Biochemist: How does a minibinder hold a site that combines a strand's polar backbone, exposed hydrophobic side chains and scattered charges? The target is a DeoR family transcriptional regulator from Actinomycetota.

Target sequence: MIRRVQVRFGYVDREGAVSRRVIHPLGIVSKGSTWYVVANTDAGTRTFRIDRVSDVDPTDDPVDRPEDFDLADSWREIADEVERRRTPLEVQALCAPGGMGLLRMLLGDRLEVGRAIHDGRVEVVIRGHNEYALAGELAGLVEWLEVTAPTGVRNQLTWIGHELVSRYGGAADVAEWAADAARARRSQGPKP

Starting binder: RFRARFELPDGKLTVEIELKEDSKGREYINVKITAHDSGVSASELLSYIASIFELIQQYADGPDILIQFDGDPSAFLNLKARNEDRIRLFEQ

Predicted structure:
């Protein structure tokens, strides 16, 4: 039977400083293209980026692992805490079903998917850094996404819309532009 | 729901892969590696880890992948930390 043992490794922090650490490895996680080891330490459960690790050696000391440890629960708690600190703003919105794949691709873990409502749209919660930045990300998705709260994000989207028309469209009817663009796409050979 | 189970050569390791959801509906891939024999060599374990890693990498752009590793992870951590020639090592 393979024994769970503490491991020792070199670790490089964000500032480039090298330290030696001994940890109680509990699991390994891949998120995106980044790999982590989840471990117990004297300061509680922590994650370490494996691309910052070097010279890993096992020790003879056994891992202190709670019998009720669950990697998924531990990872969820850690990931949620990091996400809360980085993306404190929550936006409530409705997504047309046809846009859900695009939203998942663009937003990743910042997207929480809820239930479908009576008109077939899906409730979603989207996390972001602040109202200004998130509204900018969402403005290009208006074909599929309607923001319902908070009002500040809705107002920022409205502001973006006004600025876009002011800079690029004047008083011209957007519907007429859209119809012309559709005709141009249908006549791809010679463009109108 | 996807689920797969492998018995690796001579029955020393079992690998179970399952697509799961957490309590908030977020999908993740759970990988459970069970060692049935403490005699699994470091080289053999490294080979199995590398093969599992190649399989898991096909899904790296999708859900989080959680690997419950029963045993000493040092060889895997060193391999992944170096991020070098793992493929070339096993191709030669």
């Amino acid at each position: 039977m393979i024994r769970r043992v503490q491991v020792r490794f070199g670790y490089v922090d964000r500032e480039g400083a090298v330290s030696r650490r001994v940890i109680h490895p509990l699991g390994i996680v891949s998120k995106g293209s980044t790999w982590y080891v989840v471990a117990n330490t004297d300061a509680g459960t922590r994650t370490f980026r494996i691309d910052r690790v070097s010279d890993v050696d096992p020790t003879d000391d056994p891992v202190d692992r709670p019998e009720d440890f669950d990697l998924a629960d531990s990872w969820r708690e850690i990931a949620d805490e990091v996400e809360r600190r980085r993306t404190p703003l929550e936006v409530q919105a409705l997504c047309a079903p046809g846009g859900m794949g695009l939203l998942r691709m663009l937003l990743g873990d910042r997207l929480e998917v809820g239930r479908a409502i009576h008109d077939g749209r899906v409730e979603v919660v989207i996390r972001g850094h602040n109202e200004y930045a998130l509204a900018g990300e969402l403005a290009g998705l208006v074909e599929w996404l309607e923001v319902t709260a908070p009002t500040g994000v809705r107002n920022q989207l409205t502001w973006i819309g006004h600025e876009l028309v002011s800079r690029y469209g004047g008083a011209a009817d957007v519907a007429e532009w859209a119809a012309d663009a559709a005709r141009a796409r249908r006549s791809q050979g010679p463009k109108p | 729901r996807f689920r797969a189970r492998f018995e690796l050569p001579d029955g020393k390791l079992t690998v179970e892969i399952e697509l799961k959801e957490d309590s908030k509906g977020r999908e993740y891939i759970n990988v459970k590696i069970t060692a049935h024999d403490s005699g699994v060599s470091a080289s053999e374990l490294l080979s199995y880890i590398a093969s599992i890693f190649e399989l898991i990498q096909q899904y790296a752009d999708g859900p989080d992948i959680l690997i419950q590793f029963d045993g000493d992870p040092s060889a895997f951590l060193n391999l992944k930390a170096r991020n070098e020639d793992r493929i070339r090592l096993f191709e030669q």

Structural biologist: Every structure and outcome here comes from a prediction model, with no binding measurements behind it. The binder's strand 4 makes backbone hydrogen bonds to target I28 and S30, while its helix 2 covers target W35, I50 and V56.

Biochemist: Binder A50, in helix 1, has no steady target contact. What does A50M do?

Structural biologist: It is predicted to be tolerated, with no real gain, and is not kept. The longer methionine finds no lasting partner either, which probably explains the indifference.

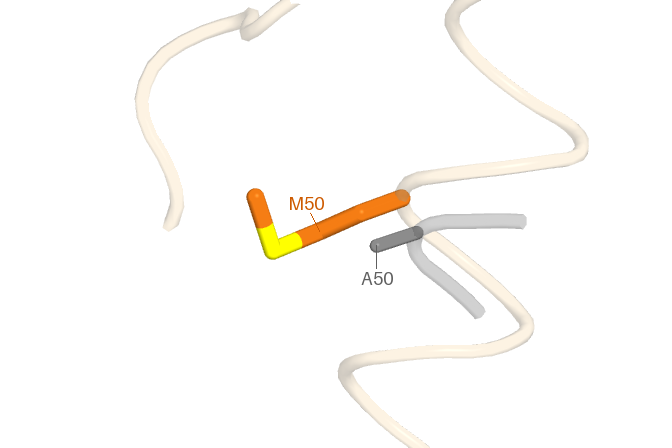
Binder substitution A50M, with the old side chain gray and the new one orange; target residues, blue in close-ups, are too distant to appear. The close-ups each come from a single predicted structure, whose polar contacts are dashed; only those that persist from model to model count as bonds in the text.

Biochemist: In helix 2, P73 rests against target V7 and P25. What about P73Q?

Structural biologist: The modelled interaction gets weaker than in the starting design. Glutamine keeps target P25 but loses V7, and binder D72 leaves target V5 and P58. Proline's compact ring may fit this nonpolar patch better while steadying the adjoining loop.

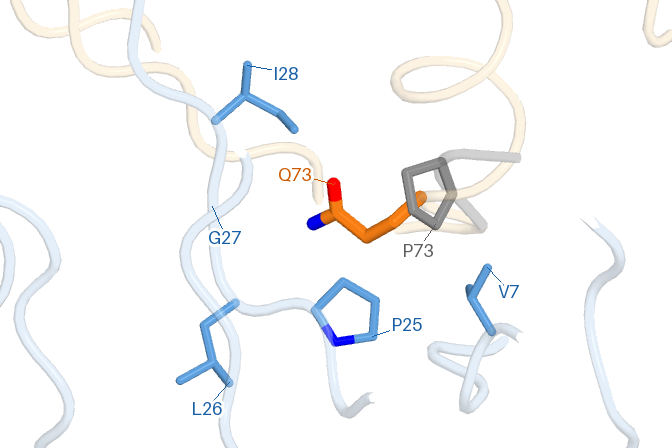
P73Q with target V7, P25 and I28.

Biochemist: E21K+I67V pairs a strand 2 position lacking steady contacts with I67, which bonds to the backbone of target I28 and touches I28 and W35. How does it fare?

Structural biologist: It is predicted to be damaging. Valine keeps the same partners and binder K21 gains none, so the contacts do not explain it. Either the smaller side chain or the charge reversal could be responsible.

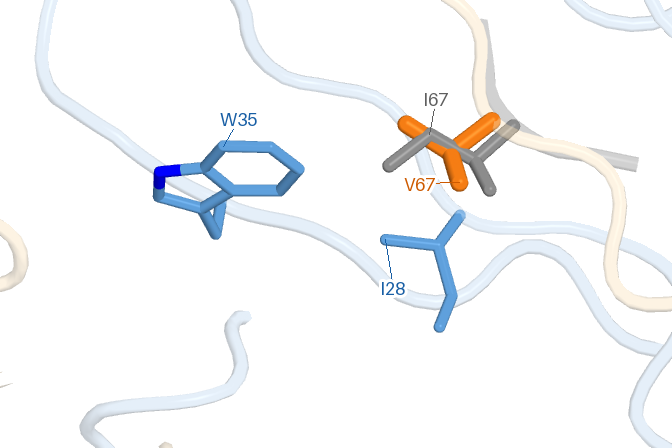
I67V with target I28 and W35.

Biochemist: K80, in the binder's helix 2, lies against target W35 and I50. What happens with K80I?

Structural biologist: The modelled interaction gets stronger, making this the best design so far and the basis for what follows. Isoleucine touches the same residues, and binder D22 gains a salt bridge to target R76. A branched hydrocarbon probably suits this greasy surface better than lysine, whose charged tip prefers water.

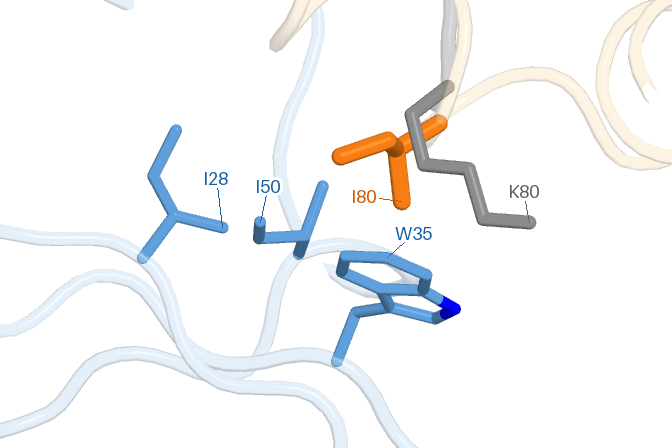
K80I with target I28, W35 and I50.

Biochemist: And D72S+S74K? The loop aspartate touches target V5 and P58, and the helix 2 serine touches target V56.

Structural biologist: That pair is predicted to be severely damaging. Neither new residue holds a contact, the binder shifts, and its L77 loses target I28 and V56. This junction may help seat the helix, though the two effects cannot be separated.

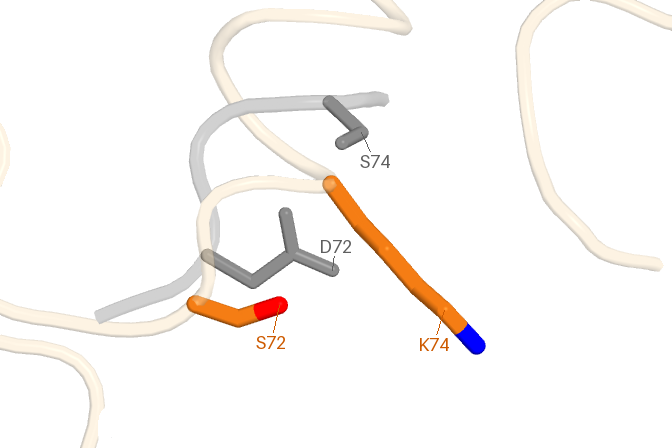
D72S+S74K, with the earlier binder superposed and no target residue near enough to draw.

Biochemist: What does I67A do to the strand 4 position that meets target I28 and W35?

Structural biologist: The modelled interaction gets much weaker, and the binder can no longer be placed reliably. Alanine can still make backbone hydrogen bonds, so the likely loss is the hydrophobic bulk that supports the strand pairing.

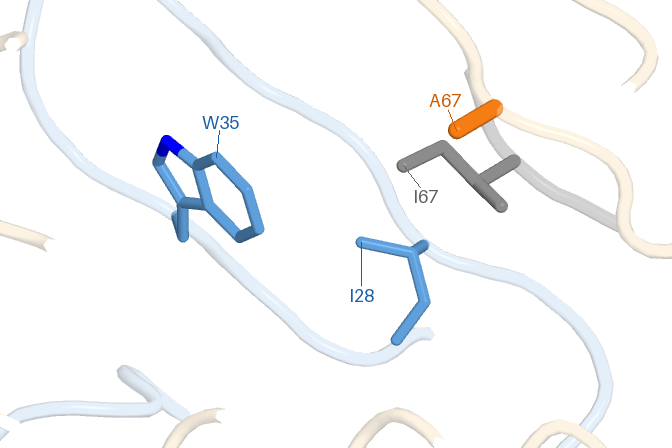
I67A with target I28 and W35.

Biochemist: Binder loop residue D64 forms a salt bridge with target K31 and a hydrogen bond with target W75, while its neighbour I65 pairs with target S30. How about D64R+I65M?

Structural biologist: The prediction is heavy damage. Methionine preserves the pairing and reaches target W35, but arginine merely leans on target W75, with both polar links gone. Placing a positive charge near target K31 is a plausible cause, although methionine may contribute.

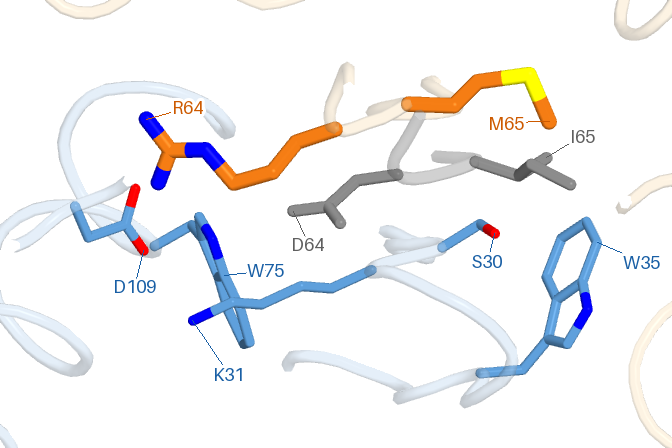
D64R+I65M with target S30, K31, W35, W75 and D109.

Biochemist: In P63N+N78V, the loop proline has no steady partner, and the helix 2 asparagine hydrogen-bonds to the backbone of target V56. What follows?

Structural biologist: A weaker modelled interaction. Binder N63 only grazes target S30, and valine touches target V56 without the hydrogen bond, which its side chain cannot make. Binder D70 also loses its salt bridge to target R4. Those losses may matter, but neither substitution is isolated.

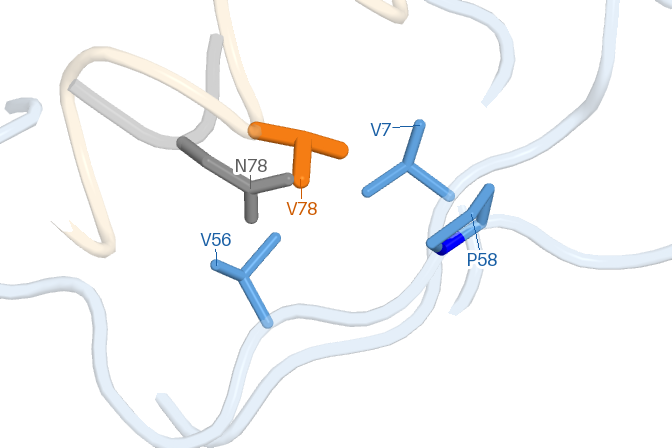
N78V with target V7, V56 and P58, the earlier binder superposed.

Biochemist: F53Q+D64G changes a helix 1 residue lying on target W35, plus the aspartate that engages target K31 and W75. What is the result?

Structural biologist: This variant is predicted to be very damaging. Glutamine makes no lasting contact, and glycine just brushes target S30 and K31. An aromatic contact and a salt bridge vanish together, and either could account for the decline.

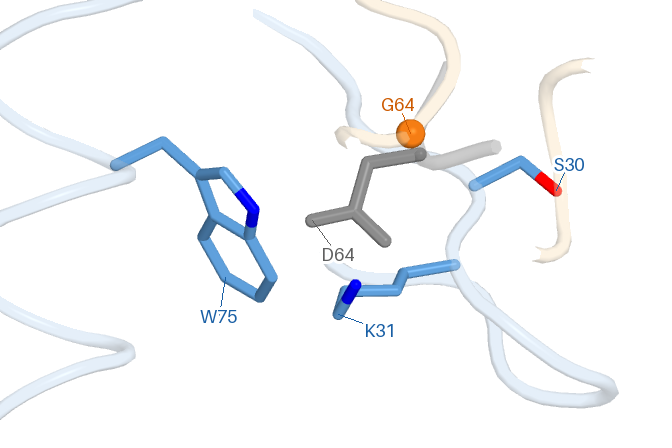
D64G with target S30, K31 and W75.

Biochemist: On helix 2, L77 sits among target I28, I50 and V56, and binder N78 bonds to that valine's backbone. What about L77K+N78L?

Structural biologist: The modelled interaction gets far weaker. The binder moves, leaving lysine against target V56 and P58 and the new leucine without a steady partner. Burying a charge among hydrophobic residues is costly and may drive the move, though the lost hydrogen bond could also count.

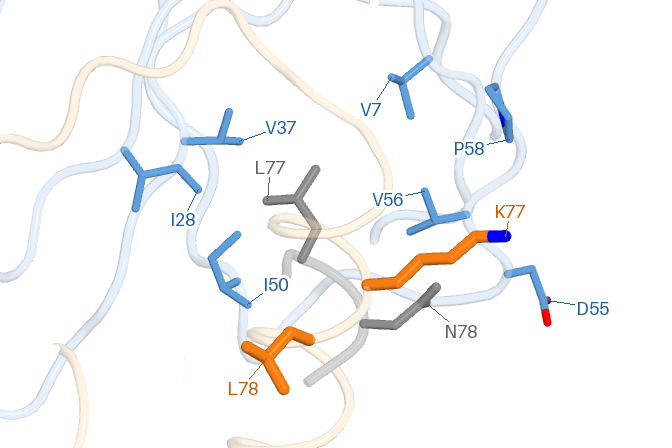
L77K+N78L with target I28, I50, V56 and P58.

Biochemist: L66, on strand 4, contacts target V29, L71, A72 and W75. What if it changes along with the partner of target K31, in D64Q+L66E?

Structural biologist: Severe damage is predicted, with no dependable arrangement from which to read contacts. I suspect that glutamate is poorly suited to those nonpolar neighbours, and neutral glutamine cannot replace the salt bridge.

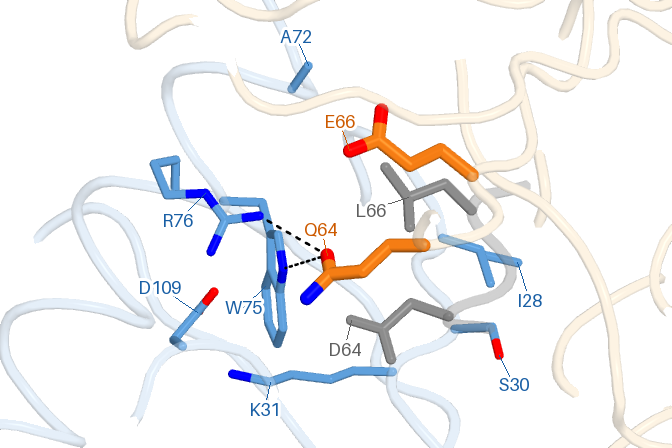
D64Q+L66E with target K31, A72, W75 and R76.

Biochemist: What does S74N do by itself, at the helix 2 serine beside target V56?

Structural biologist: It makes the modelled interaction much weaker. Asparagine hydrogen-bonds to the backbone of target V5 and touches V5 and V7, but the binder is displaced. Its D72 loses target V5 and P58, and its L77 loses target V56. The new bond apparently cannot repay the disturbed seating, suggesting that a small residue fits best here.

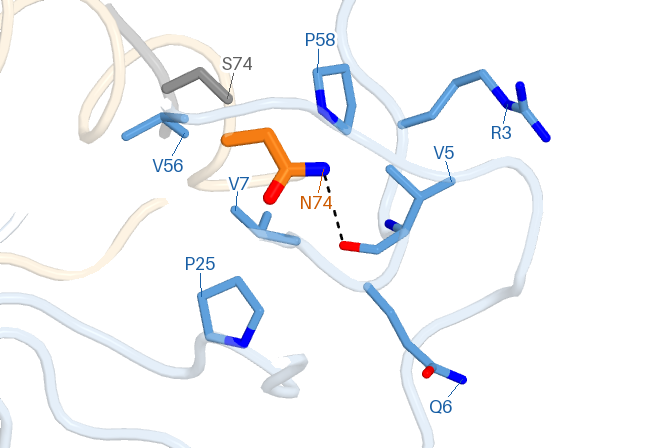
S74N with target V5, V7, V56 and P58.

Biochemist: Also on helix 2, N78T+A81R replaces the asparagine bonded to target V56 and an alanine that skims target I50 and V53. How does that go?

Structural biologist: It is predicted to be damaging. Arginine reaches target I50 and D51 and bonds to the backbone of target V53, but threonine scarcely meets target V56, and binder L77 loses target I28. Every variant replacing N78 loses its hydrogen bond and fares worse, which is suggestive, although each carries another substitution.

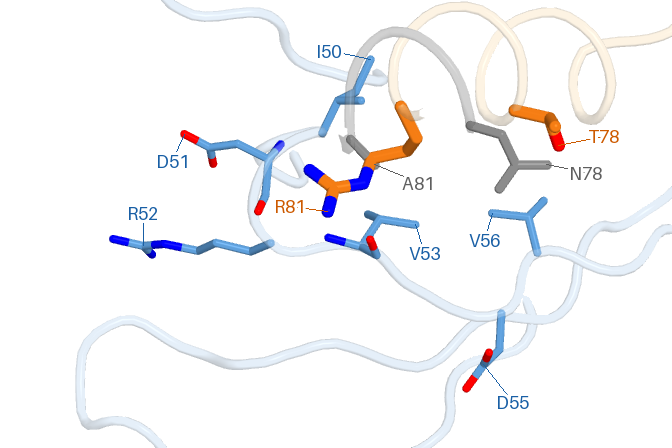
N78T+A81R with target I50, D51, V53 and V56.

Biochemist: And L66Y+P73Q? The leucine faces target V29, L71, A72 and W75, and the proline faces target V7 and P25.

Structural biologist: The modelled interaction gets drastically weaker, and no trustworthy placement emerges. P73Q is already unfavorable alone in the starting design. The larger drop here hints that tyrosine is too bulky for position 66.

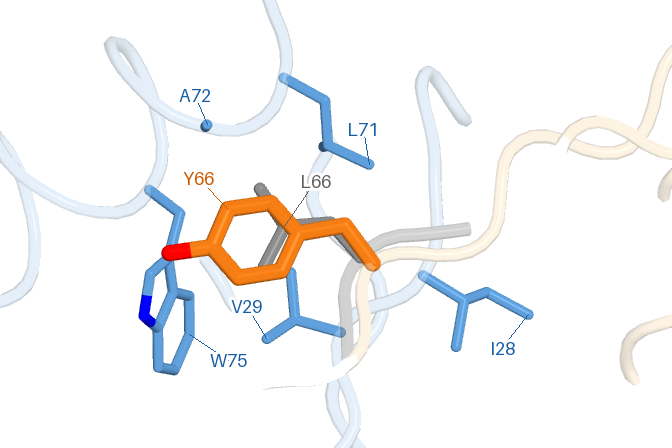
L66Y with target V29, L71, A72 and W75.

Biochemist: L66S+L79Y changes that same leucine and a helix 2 residue with no steady target contact. What is predicted?

Structural biologist: The pair is predicted to be advantageous, and joins K80I in the best design so far. Serine touches only target W75, and tyrosine has no stable partner. Elsewhere, binder Y28 moves from target A72 to W75, binder K24 meets target R76, and binder K32 forms a salt bridge with target D70, while binder D64 loses its hydrogen bond to target W75. A smaller residue at 66 may let the sheet settle differently, but neither substitution can take the credit alone.

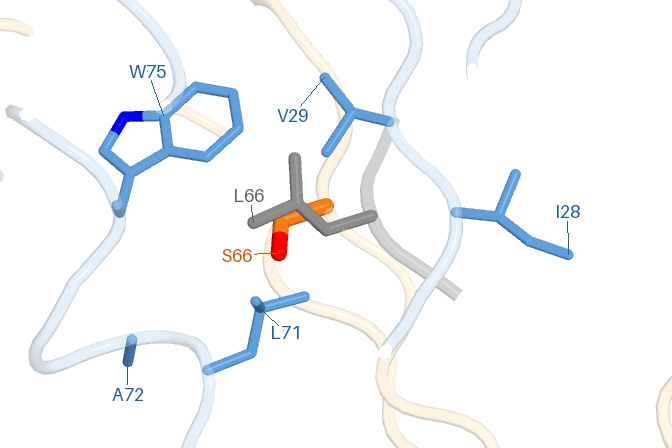
L66S with target V29, L71, A72 and W75.

Biochemist: Farther along helix 2, I87 rests on target W35. What does I87L do?

Structural biologist: It is predicted to be highly damaging. Leucine hardly reaches the tryptophan, binder T34 and H36 lose target I2, and binder D37 loses its backbone bond to target M1. Since the two side chains are isomers, the position of the branch seems to matter, though the distant losses have no obvious explanation.

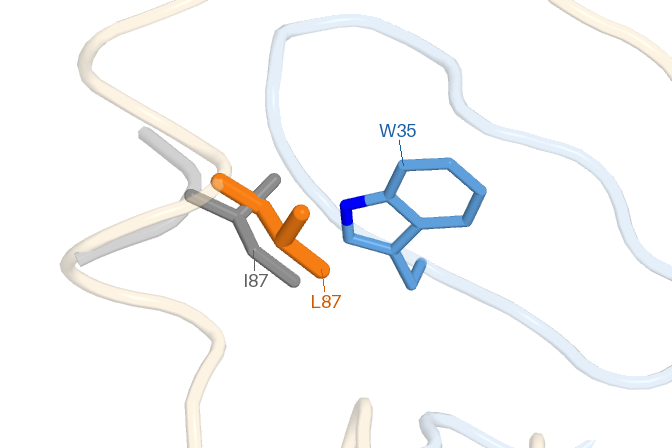
I87L with target W35.

Biochemist: Binder D64 now touches target K31 and W75, keeping its salt bridge but lying near the like charge of target D109. What about D64P?

Structural biologist: The modelled interaction gets weaker. Proline makes only glancing contact with target S30 and R76, and binder R26 loses its salt bridge to target D109. This single substitution supports the idea that pairing with target K31 is worth the nearby repulsion, though proline may also distort the loop.

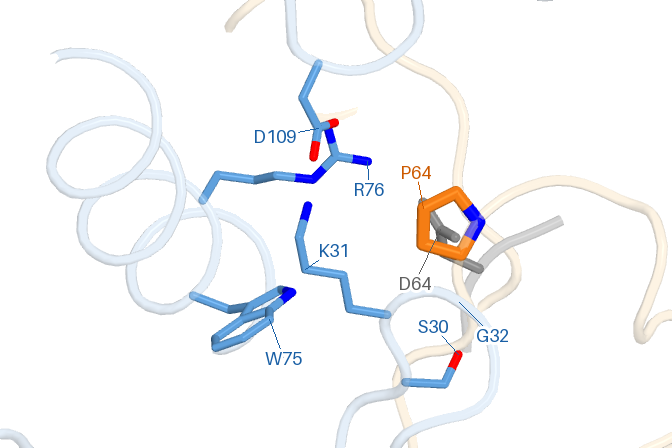
D64P with target S30, K31, R76 and D109.

Biochemist: Binder S66 touches only target W75. How does S66V compare?

Structural biologist: The modelled interaction is essentially unchanged, so valine is tolerated but serine stays. Valine adds contact with target L71, while binder K32 loses its salt bridge to target D70, and such changes may cancel. Both small, uncharged residues appear to fit.

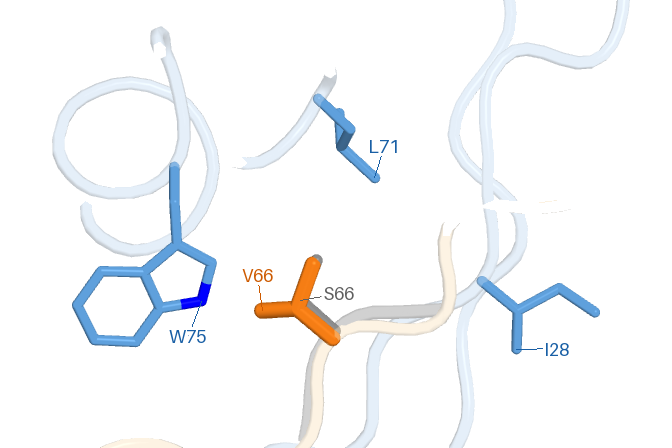
S66V with target I28, L71 and W75.

Biochemist: Where does that leave the binder?

Structural biologist: The best design overall is L66S+L79Y+K80I, with a confidently predicted interface and a stronger modelled interaction than the start.

Its sequence: RFRARFELPDGKLTVEIELKEDSKGREYINVKITAHDSGVSASELLSYIASIFELIQQYADGPDISIQFDGDPSAFLNYIARNEDRIRLFEQ

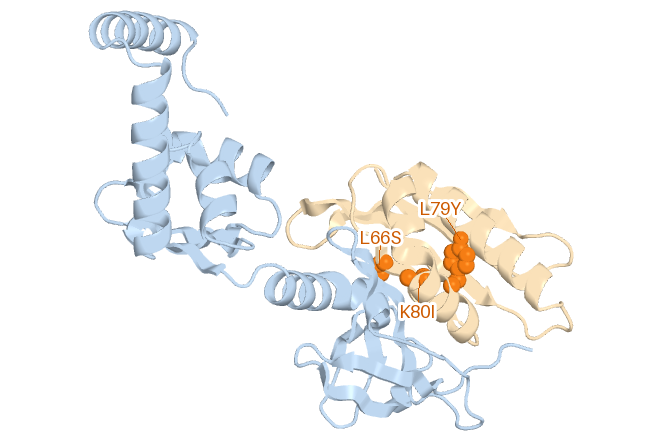
The whole complex, with the target pale blue, the binder pale orange and the side chains of L66S+L79Y+K80I as orange spheres.

Biochemist: So what does this target want from a binder?

Structural biologist: The predictions favor a paired strand backed by closely fitted hydrophobic side chains. Binder I65 and I67 bond to the backbone of target S30 and I28, and binder F53, I67, L77, I80 and I87 cover the surface around target I28, W35 and I50. Single substitutions support isoleucine at 67, 80 and 87.

Around that core, they favor aspartate at binder position 64 facing target K31, proline at 73, serine at 74 and, less certainly, asparagine at 78 for the backbone of target V56. Position 66 accepts serine or valine, at least alongside binder Y79. They argue against trimming 67, enlarging 74 or moving the branch at 87. On the weaker evidence of paired substitutions, they also discourage lysine at 77 and an acidic or aromatic side chain at 66.